# Designing a minibinder against ribosomal RNA small subunit methyltransferase E

The target was ribosomal RNA small subunit methyltransferase E from a Planctomycetaceae bacterium.

Target sequence: MHRFYVPQSFDADLIELTGEEAAHMLRVLRLTVGDRVSLFDGFGGEAEAEITGTQKRSARLRIRQVLPQSPSPQPAITLVTAVPKVDRFRWLVEKATELGVQRLIPVRTEHSVVHPGDGKLEKMRAASIAACKQCGRNDLLSIDDLQDWTEVLRRLSTWPKLIAHPDGTPFGDLLPQIRKESKLMIAIGPEGGLSGDEIQLARATGGEIVGLGTSILRVETAAVSMVGAIRLSAFAGSPL

Starting binder: MKKLTKEEIKELEDALAQFGNPPLAYEIFKKPGENYTEEELKEIAEILYNLGYLDEEQLEYFLKLIEKIFNQ

Backbone model:
Amino acid sequence: MHRFYVPQSFDADLIELTGEEAAHMLRVLRLTVGDRVSLFDGFGGEAEAEITGTQKRSARLRIRQVLPQSPSPQPAITLVTAVPKVDRFRWLVEKATELGVQRLIPVRTEHSVVHPGDGKLEKMRAASIAACKQCGRNDLLSIDDLQDWTEVLRRLSTWPKLIAHPDGTPFGDLLPQIRKESKLMIAIGPEGGLSGDEIQLARATGGEIVGLGTSILRVETAAVSMVGAIRLSAFAGSPL
Amino acid sequence: MKKLTKEEIKELEDALAQFGNPPLAYEIFKKPGENYTEEELKEIAEILYNLGYLDEEQLEYFLKLIEKIFNQ
């Protein structure tokens, strides 16, 4: 069943789909009256609907069933990250969406080299919506405007934090503690590393400095590996 | 009016699939008996770009492929 983003309540019986979502339905996928579709509101809501009427750039949809609210995965993860080199940022946004990250905060650091403007960030928000359609996620990844590392860490100073760094505590040793948290910041510096002042601020705001092995990892690799390990450790039956 | 061959439709599908979305590429082009004008394919490309399925380089590549197929 094809999925469409509709940022509104599904309390009413009828929904009018317009704009680029309607163009996707009618012009790209060539759906017609009587076809069944899935709608998600970006806040965890989902509904099944039927196309009951079409125009050039709009469709009328009748709600057939409202599905239960999707639970958010725990811990709630905020990814604070330097922006990856060579346009890997879109890939990171897509994987963060798939892995259930709630919020992505792109940051400037002393040694960061990629600083996306508003136009690029709007494209990343569109990419996260497309990723939700693909992976079945009903809540959007929130993507902030570009911010300074120091401002973010100070503003979120009470959050449990993991800071990726080569000389940190092995990440695996921290997994039992991490699974007890309801919310978590994961912070990733640029490939050129965080400055001593940036690391000191992370420690001063309660951050745990964690190592991810002996290889030098790209920003996006470190982020996906940490989030992935946390999500997979929570997706366990009985210990082997 | 050019009617795309199965091979040309497959070429378009493969291009979209390699941009990281094989299921969407399949769903667009799987309908038997359907064919596409140059204008329809360009519209599809622009909608996919606007919705975040394609970046600017992927859009440009796909538009050039469409033009090549129709300008042979």
């Amino acid at each position: 069943m094809h999925r469409f983003y509709v940022p509104q309540s599904f309390d009413a019986d009828l929904i009018e789909l317009t704009g680029e979502e309607a163009a996707h339905m009618l012009r790209v996928l060539r759906l017609t009256v009587g076809d069944r579709v899935s709608l998600f509101d970006g806040f965890g809501g989902e509904a099944e609907a039927e196309i009951t009427g079409t125009q050039k750039r709009s469709a009328r949809l009748r709600i057939r069933q409202v599905l239960p609210q999707s639970p958010s995965p725990q811990p709630a993860i905020t990814l604070v990250t330097a922006v990856p080199k060579v346009d890997r940022f879109r890939w990171l946004v897509e994987k963060a969406t798939e892995l259930g990250v709630q919020r992505l905060i792109p940051v400037r650091t002393e040694h960061s080299v990629v600083h996306p403007g508003d136009g690029k960030l709007e494209k990343m928000r569109a990419a996260s919506i497309a990723a939700c359609k693909q992976c079945g996620r009903n809540d959007l990844l929130s993507i902030d405007d570009l911010q300074d590392w120091t401002e973010v860490l100070r503003r979120l100073s009470t959050w449990p934090k993991l800071i990726a760094h080569p000389d940190g505590t092995p990440f695996g040793d921290l997994l039992p503690q991490i699974r007890k948290e309801s919310k978590l910041m994961i912070a990733i510096g640029p490939e050129g590393g965080l400055s001593g002042d940036e690391i000191q601020l992370a420690r001063a705001t309660g951050g745990e400095i964690v190592g991810l092995g002996t290889s030098i990892l790209r920003v996006e690799t470190a982020a996906v590996s940490m989030v992935g390990a946390i999500r997979l450790s929570a997706f366990a039956g009985s210990p082997l | 009016m050019k009617k795309l061959t199965k091979e040309e439709i497959k070429e378009l599908e493969d291009a979209l699939a390699q941009f990281g979305n094989p299921p969407l590429a399949y769903e667009i082009f799987k309908k038997p008996g359907e064919n596409y004008t140059e204008e329809e394919l360009k519209e599809i490309a622009e909608i996919l770009y606007n919705l975040g399925y394609l970046d600017e380089e992927q859009l440009e590549y796909f538009l050039k492929l469409i033009e090549k197929i129709f300008n042979q």

All structures and binding effects here were computed rather than measured, and may be mistaken.

## N21L and G33I

Both mutations fell in binder loops, where N21 hydrogen-bonded to target Q134 and G33 had no lasting contact. The pair was predicted to impair binding severely. The binder shifted to another pose, with neither new residue engaging the target. Either mutation could have been responsible, and the starting binder remained the best design so far.

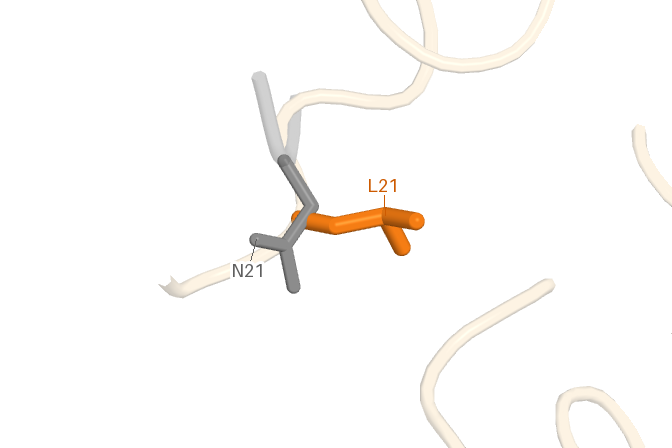
N21L with the old binder overlaid on the new pose; close-ups show old side chains in gray, new ones in orange and target residues, when near enough, in blue. Dashes in these pictures mark polar contacts in a single prediction; the text goes by what most predictions agree on, which may be fewer bonds.

## I28L and L48K

I28, in binder helix 2, rested against target V28, while L48 in helix 3 grazed target H24 and V28. The modelled interaction became much weaker. L28 scarcely reached V28, and although K48 hydrogen-bonded to H24, binder N21, K31 and Q58 lost their hydrogen bonds to the target. A charge beside this nonpolar patch, a poorer fit at position 28, or both may have been to blame.

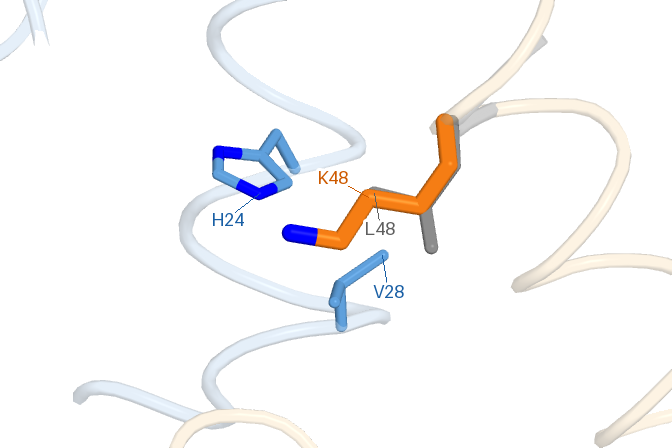
L48K beside target H24 and V28.

## N35K

Binder loop residue N35 lay just within reach of target R30. Lysine was expected to reduce affinity. It remained equally peripheral, while binder E34 leaned against R30 and K31 lost its hydrogen bond to the backbone of target L29. Extra positive charge near an arginine may have unsettled the loop.

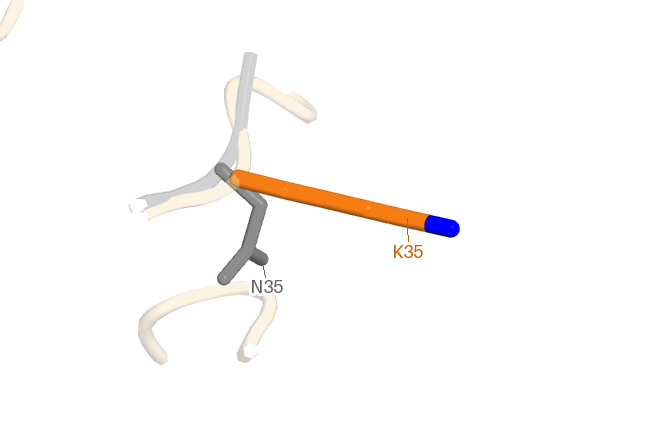
N35K, with no target residue near enough to draw.

## G52Y and Y53D

In the loop after helix 3, binder G52 and Y53 made backbone hydrogen bonds to target R90, and the tyrosine lay against target H24, A130 and Q134. Predicted binding suffered badly, and no reliable pose emerged. Aspartate probably could not replace the broad aromatic surface, and a ring at position 52 may have crowded the turn.

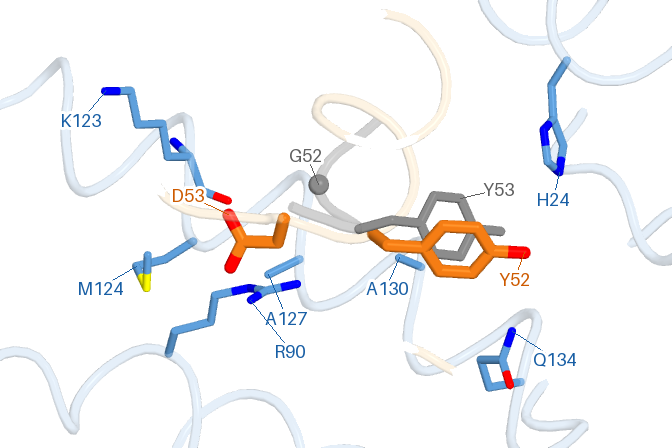
G52Y and Y53D overlaid on the earlier pose, near target H24, R90, K123, A130 and Q134.

## E34M

Binder E34, in a loop, formed a salt bridge with target R30. Methionine left the expected affinity essentially unchanged and was not kept. It lay along R30, while binder K31 lost its hydrogen bond to target L29. Nonpolar contact with the arginine may have made up for the missing charge pair.

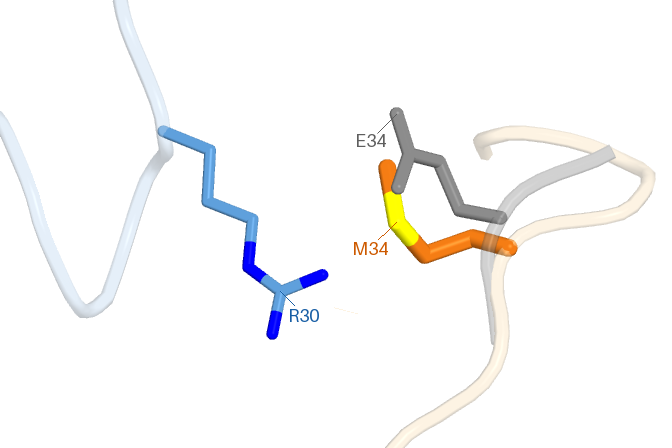
E34M beside target R30.

## E43K and I47Y

On binder helix 3, E43 made a salt bridge with target R27, and I47 nestled among target A23, H24, R27 and V28. A steep fall in affinity was predicted, and the binder could not be placed with confidence. Lysine would face a like charge and tyrosine might overfill the isoleucine's site, but their effects could not be separated.

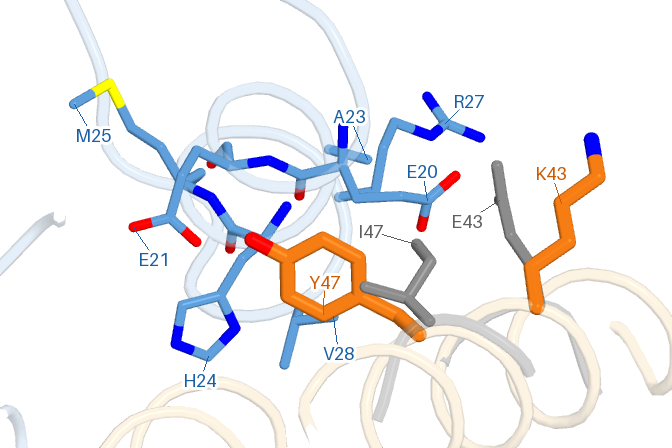
E43K and I47Y overlaid on the earlier pose, near target A23, H24, R27 and V28.

## I44A and I47F

This mutant altered binder I47 again, together with I44, which contacted target V28 from the same helix. The modelled interaction weakened drastically, leaving the pose uncertain. Alanine would remove nonpolar surface, while phenylalanine would bring a rigid ring. Both aromatic mutants were consistent with limited room at position 47, though neither tested it alone.

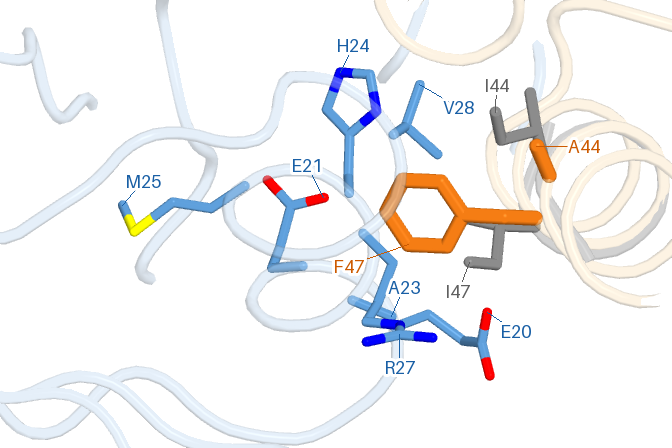
I44A and I47F overlaid on the earlier pose, near target A23, H24, R27 and V28.

## L48H and G52L

Binder L48 lightly touched target H24 and V28, and the G52 backbone bonded to target R90. These mutations were predicted to impair binding. H48 met V28, and L52 reached target E122, K123 and A126, but the G52 bond disappeared. Binder Y53 also lost its contact with H24 and its bond to R90, and Y49 its bond to K123. The new side chains apparently gained contacts by displacing more useful ones.

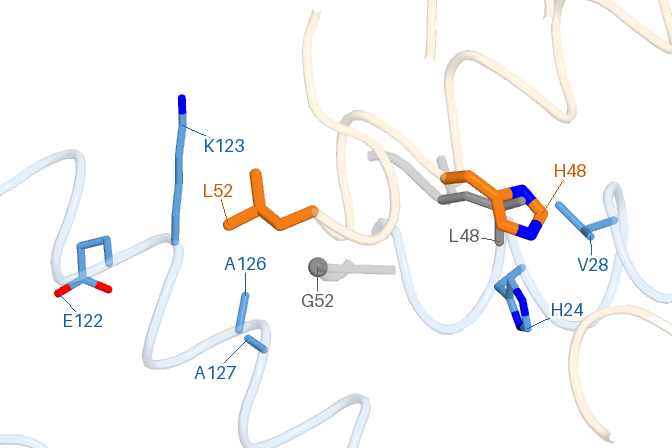
L48H and G52L near target H24, V28, E122, K123 and A126.

## D55S

D55, in the binder loop before helix 4, only brushed target R90. Serine was expected to enhance affinity, and this mutant became the best design so far. S55 sat at the edge of target D87 and R90, while binder N21 and Q58 lost their hydrogen bonds to Q134 and R90, respectively. Since binder E57 had started close to D87, removing a neighboring negative charge may have eased repulsion.

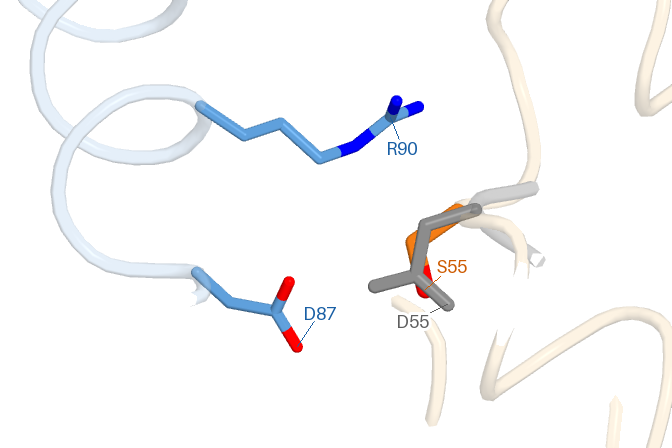
D55S near target D87 and R90.

## E27D

With D55S carried forward, the next mutation shortened E27 in binder helix 2, which leaned on target H2. The modelled interaction got weaker. D27 still contacted H2, and binder N21 regained its bond to target Q134, so the contacts offered no clear explanation. Aspartate's lower tendency to form a helix may have mattered.

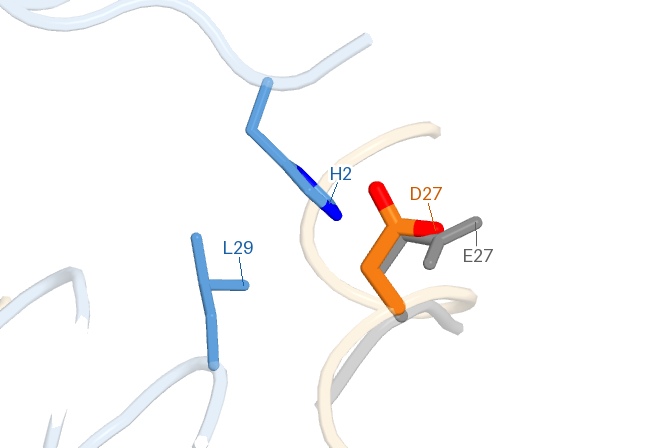
E27D near target H2 and L29.

## E27R and G52Y

Here the mutations replaced binder E27, against target H2, and G52, whose backbone bonded to target R90. They were expected to reduce affinity sharply, and yielded no dependable pose. Every mutant that enlarged G52 had fared worse, suggesting a need for glycine's small size or flexibility. Each carried another mutation, however, and here the charge reversal could also have contributed.

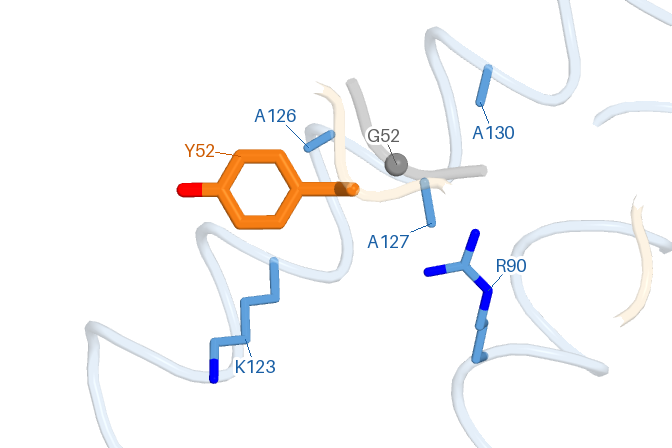
G52Y near target R90, K123, A126, A127 and A130.

## L54F

Binder loop residue L54 made only glancing contact with target R90. Phenylalanine was predicted to impair binding. The ring engaged R90 no more closely, and binder I47 lost contact with target H24, although N21 recovered its bond to Q134. In this design, the extra bulk may have nudged helix 3 out of place.

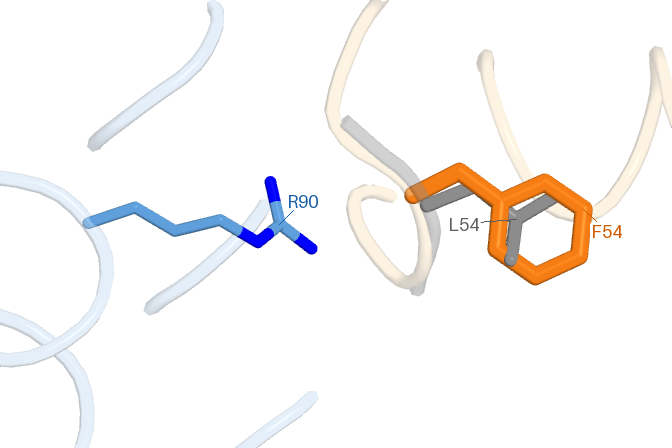
L54F beside target R90.

## N21L and P23K

Binder N21 now rested on target Q134 without a hydrogen bond, and P23, in helix 2, had no persistent target contact. Together the mutations were predicted to improve binding, and they joined D55S in the best design so far. L21 only skimmed Q134 and K23 made no stable contact, so the interface did not explain the gain. An effect on the binder's own fold was possible. N21L had also appeared in the first mutant, showing why one member of a pair cannot be judged from the pair's result.

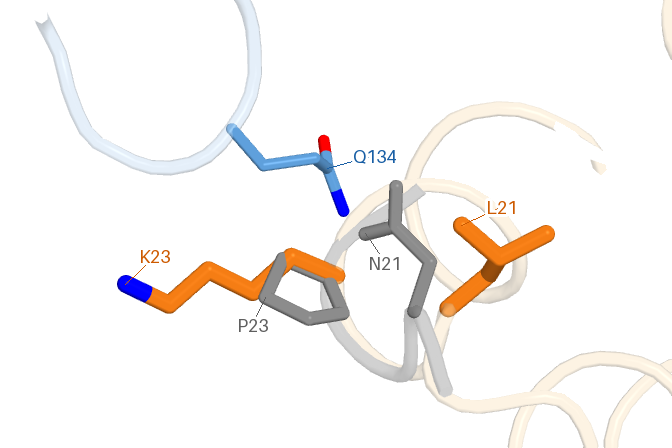
N21L and P23K near target Q134.

## N50I

On binder helix 3, N50 lay against target E20. Isoleucine made little difference to predicted binding and was not retained. It preserved that contact, while binder E43 lost a salt bridge to target R57. The position seemed to tolerate either a polar or a nonpolar side chain.

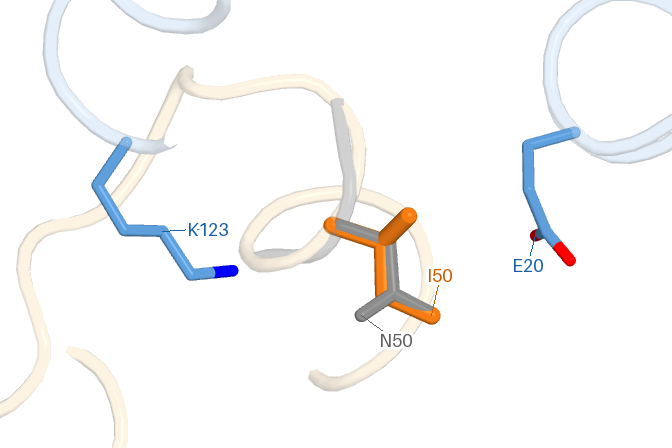
N50I near target E20 and K123.

## P32G and L54F

Both sites lay in binder loops, with P32 making no regular target contact and L54 grazing target R90. Expected affinity stayed about level, so neither mutation was adopted. G32 brushed target R30 and binder K31 settled against it, but E34 lost its salt bridge there. F54 remained marginal, and binder S55 loosened its contact with R90. Gains and losses may have cancelled.

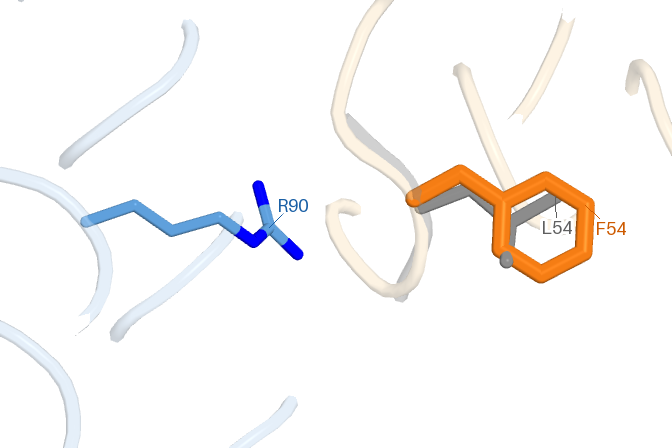
L54F next to target R90.

## L24H and Y53T

Binder L24, in helix 2, lightly contacted target H24 and L29. Binder Y53 lay against target H24, A130 and Q134, and by now also hydrogen-bonded to H24. The modelled interaction was far weaker. T53 kept only the backbone bond to target R90, and the new histidine just reached target H2. Binder P22 gained contact with Q134, but E27 left H2 and E43 lost its bridge to R57. Losing the tyrosine ring was a likely cause, though L24H may have shared the blame.

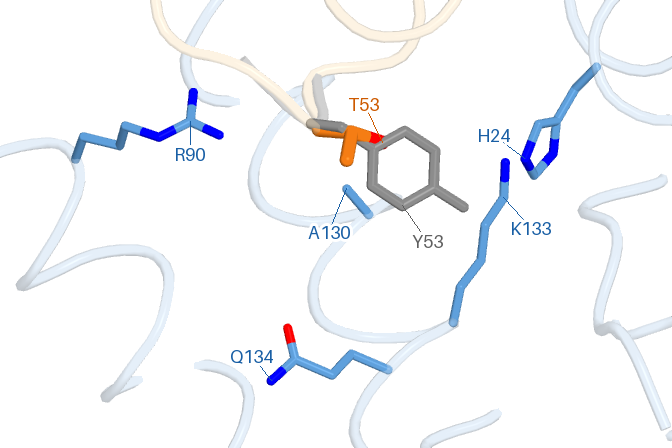
Y53T near target H24, R90, A130, K133 and Q134.

## G33I and L54F

In the binder's loops, G33 had no sustained target contact and L54 sat at the fringe of target R90. Predicted affinity hardly moved, and the pair was not kept. F54 stayed peripheral and I33 skimmed target R30. That arginine gained contact with binder K31 and hydrogen bonds to the I28 and P32 backbones, but lost its salt bridges to E34 and E40. The loop seemed to have comparable ways of holding R30.

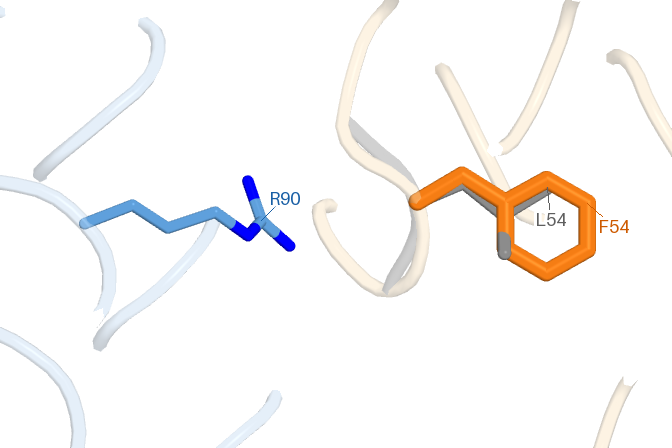
L54F alongside target R90.

## What the predictions favor

The best design overall carried N21L, P23K and D55S. It had a confidently modelled interface and was predicted to bind much more strongly than the starting binder.

Final binder: MKKLTKEEIKELEDALAQFGLPKLAYEIFKKPGENYTEEELKEIAEILYNLGYLSEEQLEYFLKLIEKIFNQ

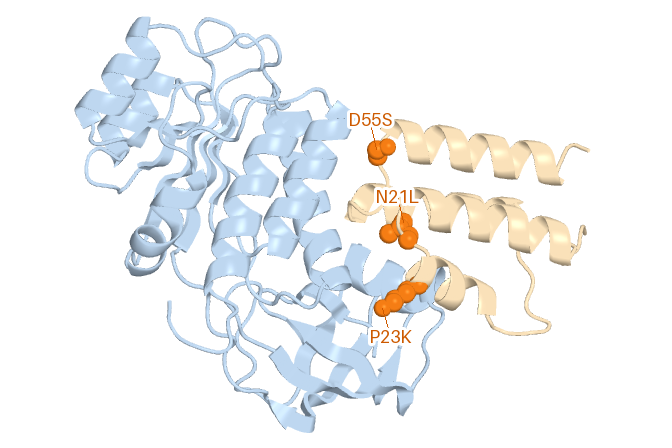
The final complex, with the target pale blue, the binder pale orange and the changed side chains as orange spheres.

The predictions favor aliphatic side chains against the target helix bearing A23, H24 and V28, supplied by binder I28, I44, I47 and L51. Beside them, they favor G52 and Y53, whose backbones hold target R90 while the tyrosine covers H24, A130 and Q134. Much of this evidence came from paired mutations, so individual contributions remain uncertain.

Around this center, the preferred design offers acidic side chains to the target's arginines: E43 to R27 and R57, and E34 and E40 to R30. It also keeps glutamate at position 27 against target H2, and a small, neutral serine at 55 near target D87. Binder positions 34 and 50 appear tolerant, while L21 and K23 are supported only as a pair.

The predictions argue against rings at binder position 47, bulk at 52, small replacements for Y53, polar residues at 48, and positive charge facing target R27 or R30.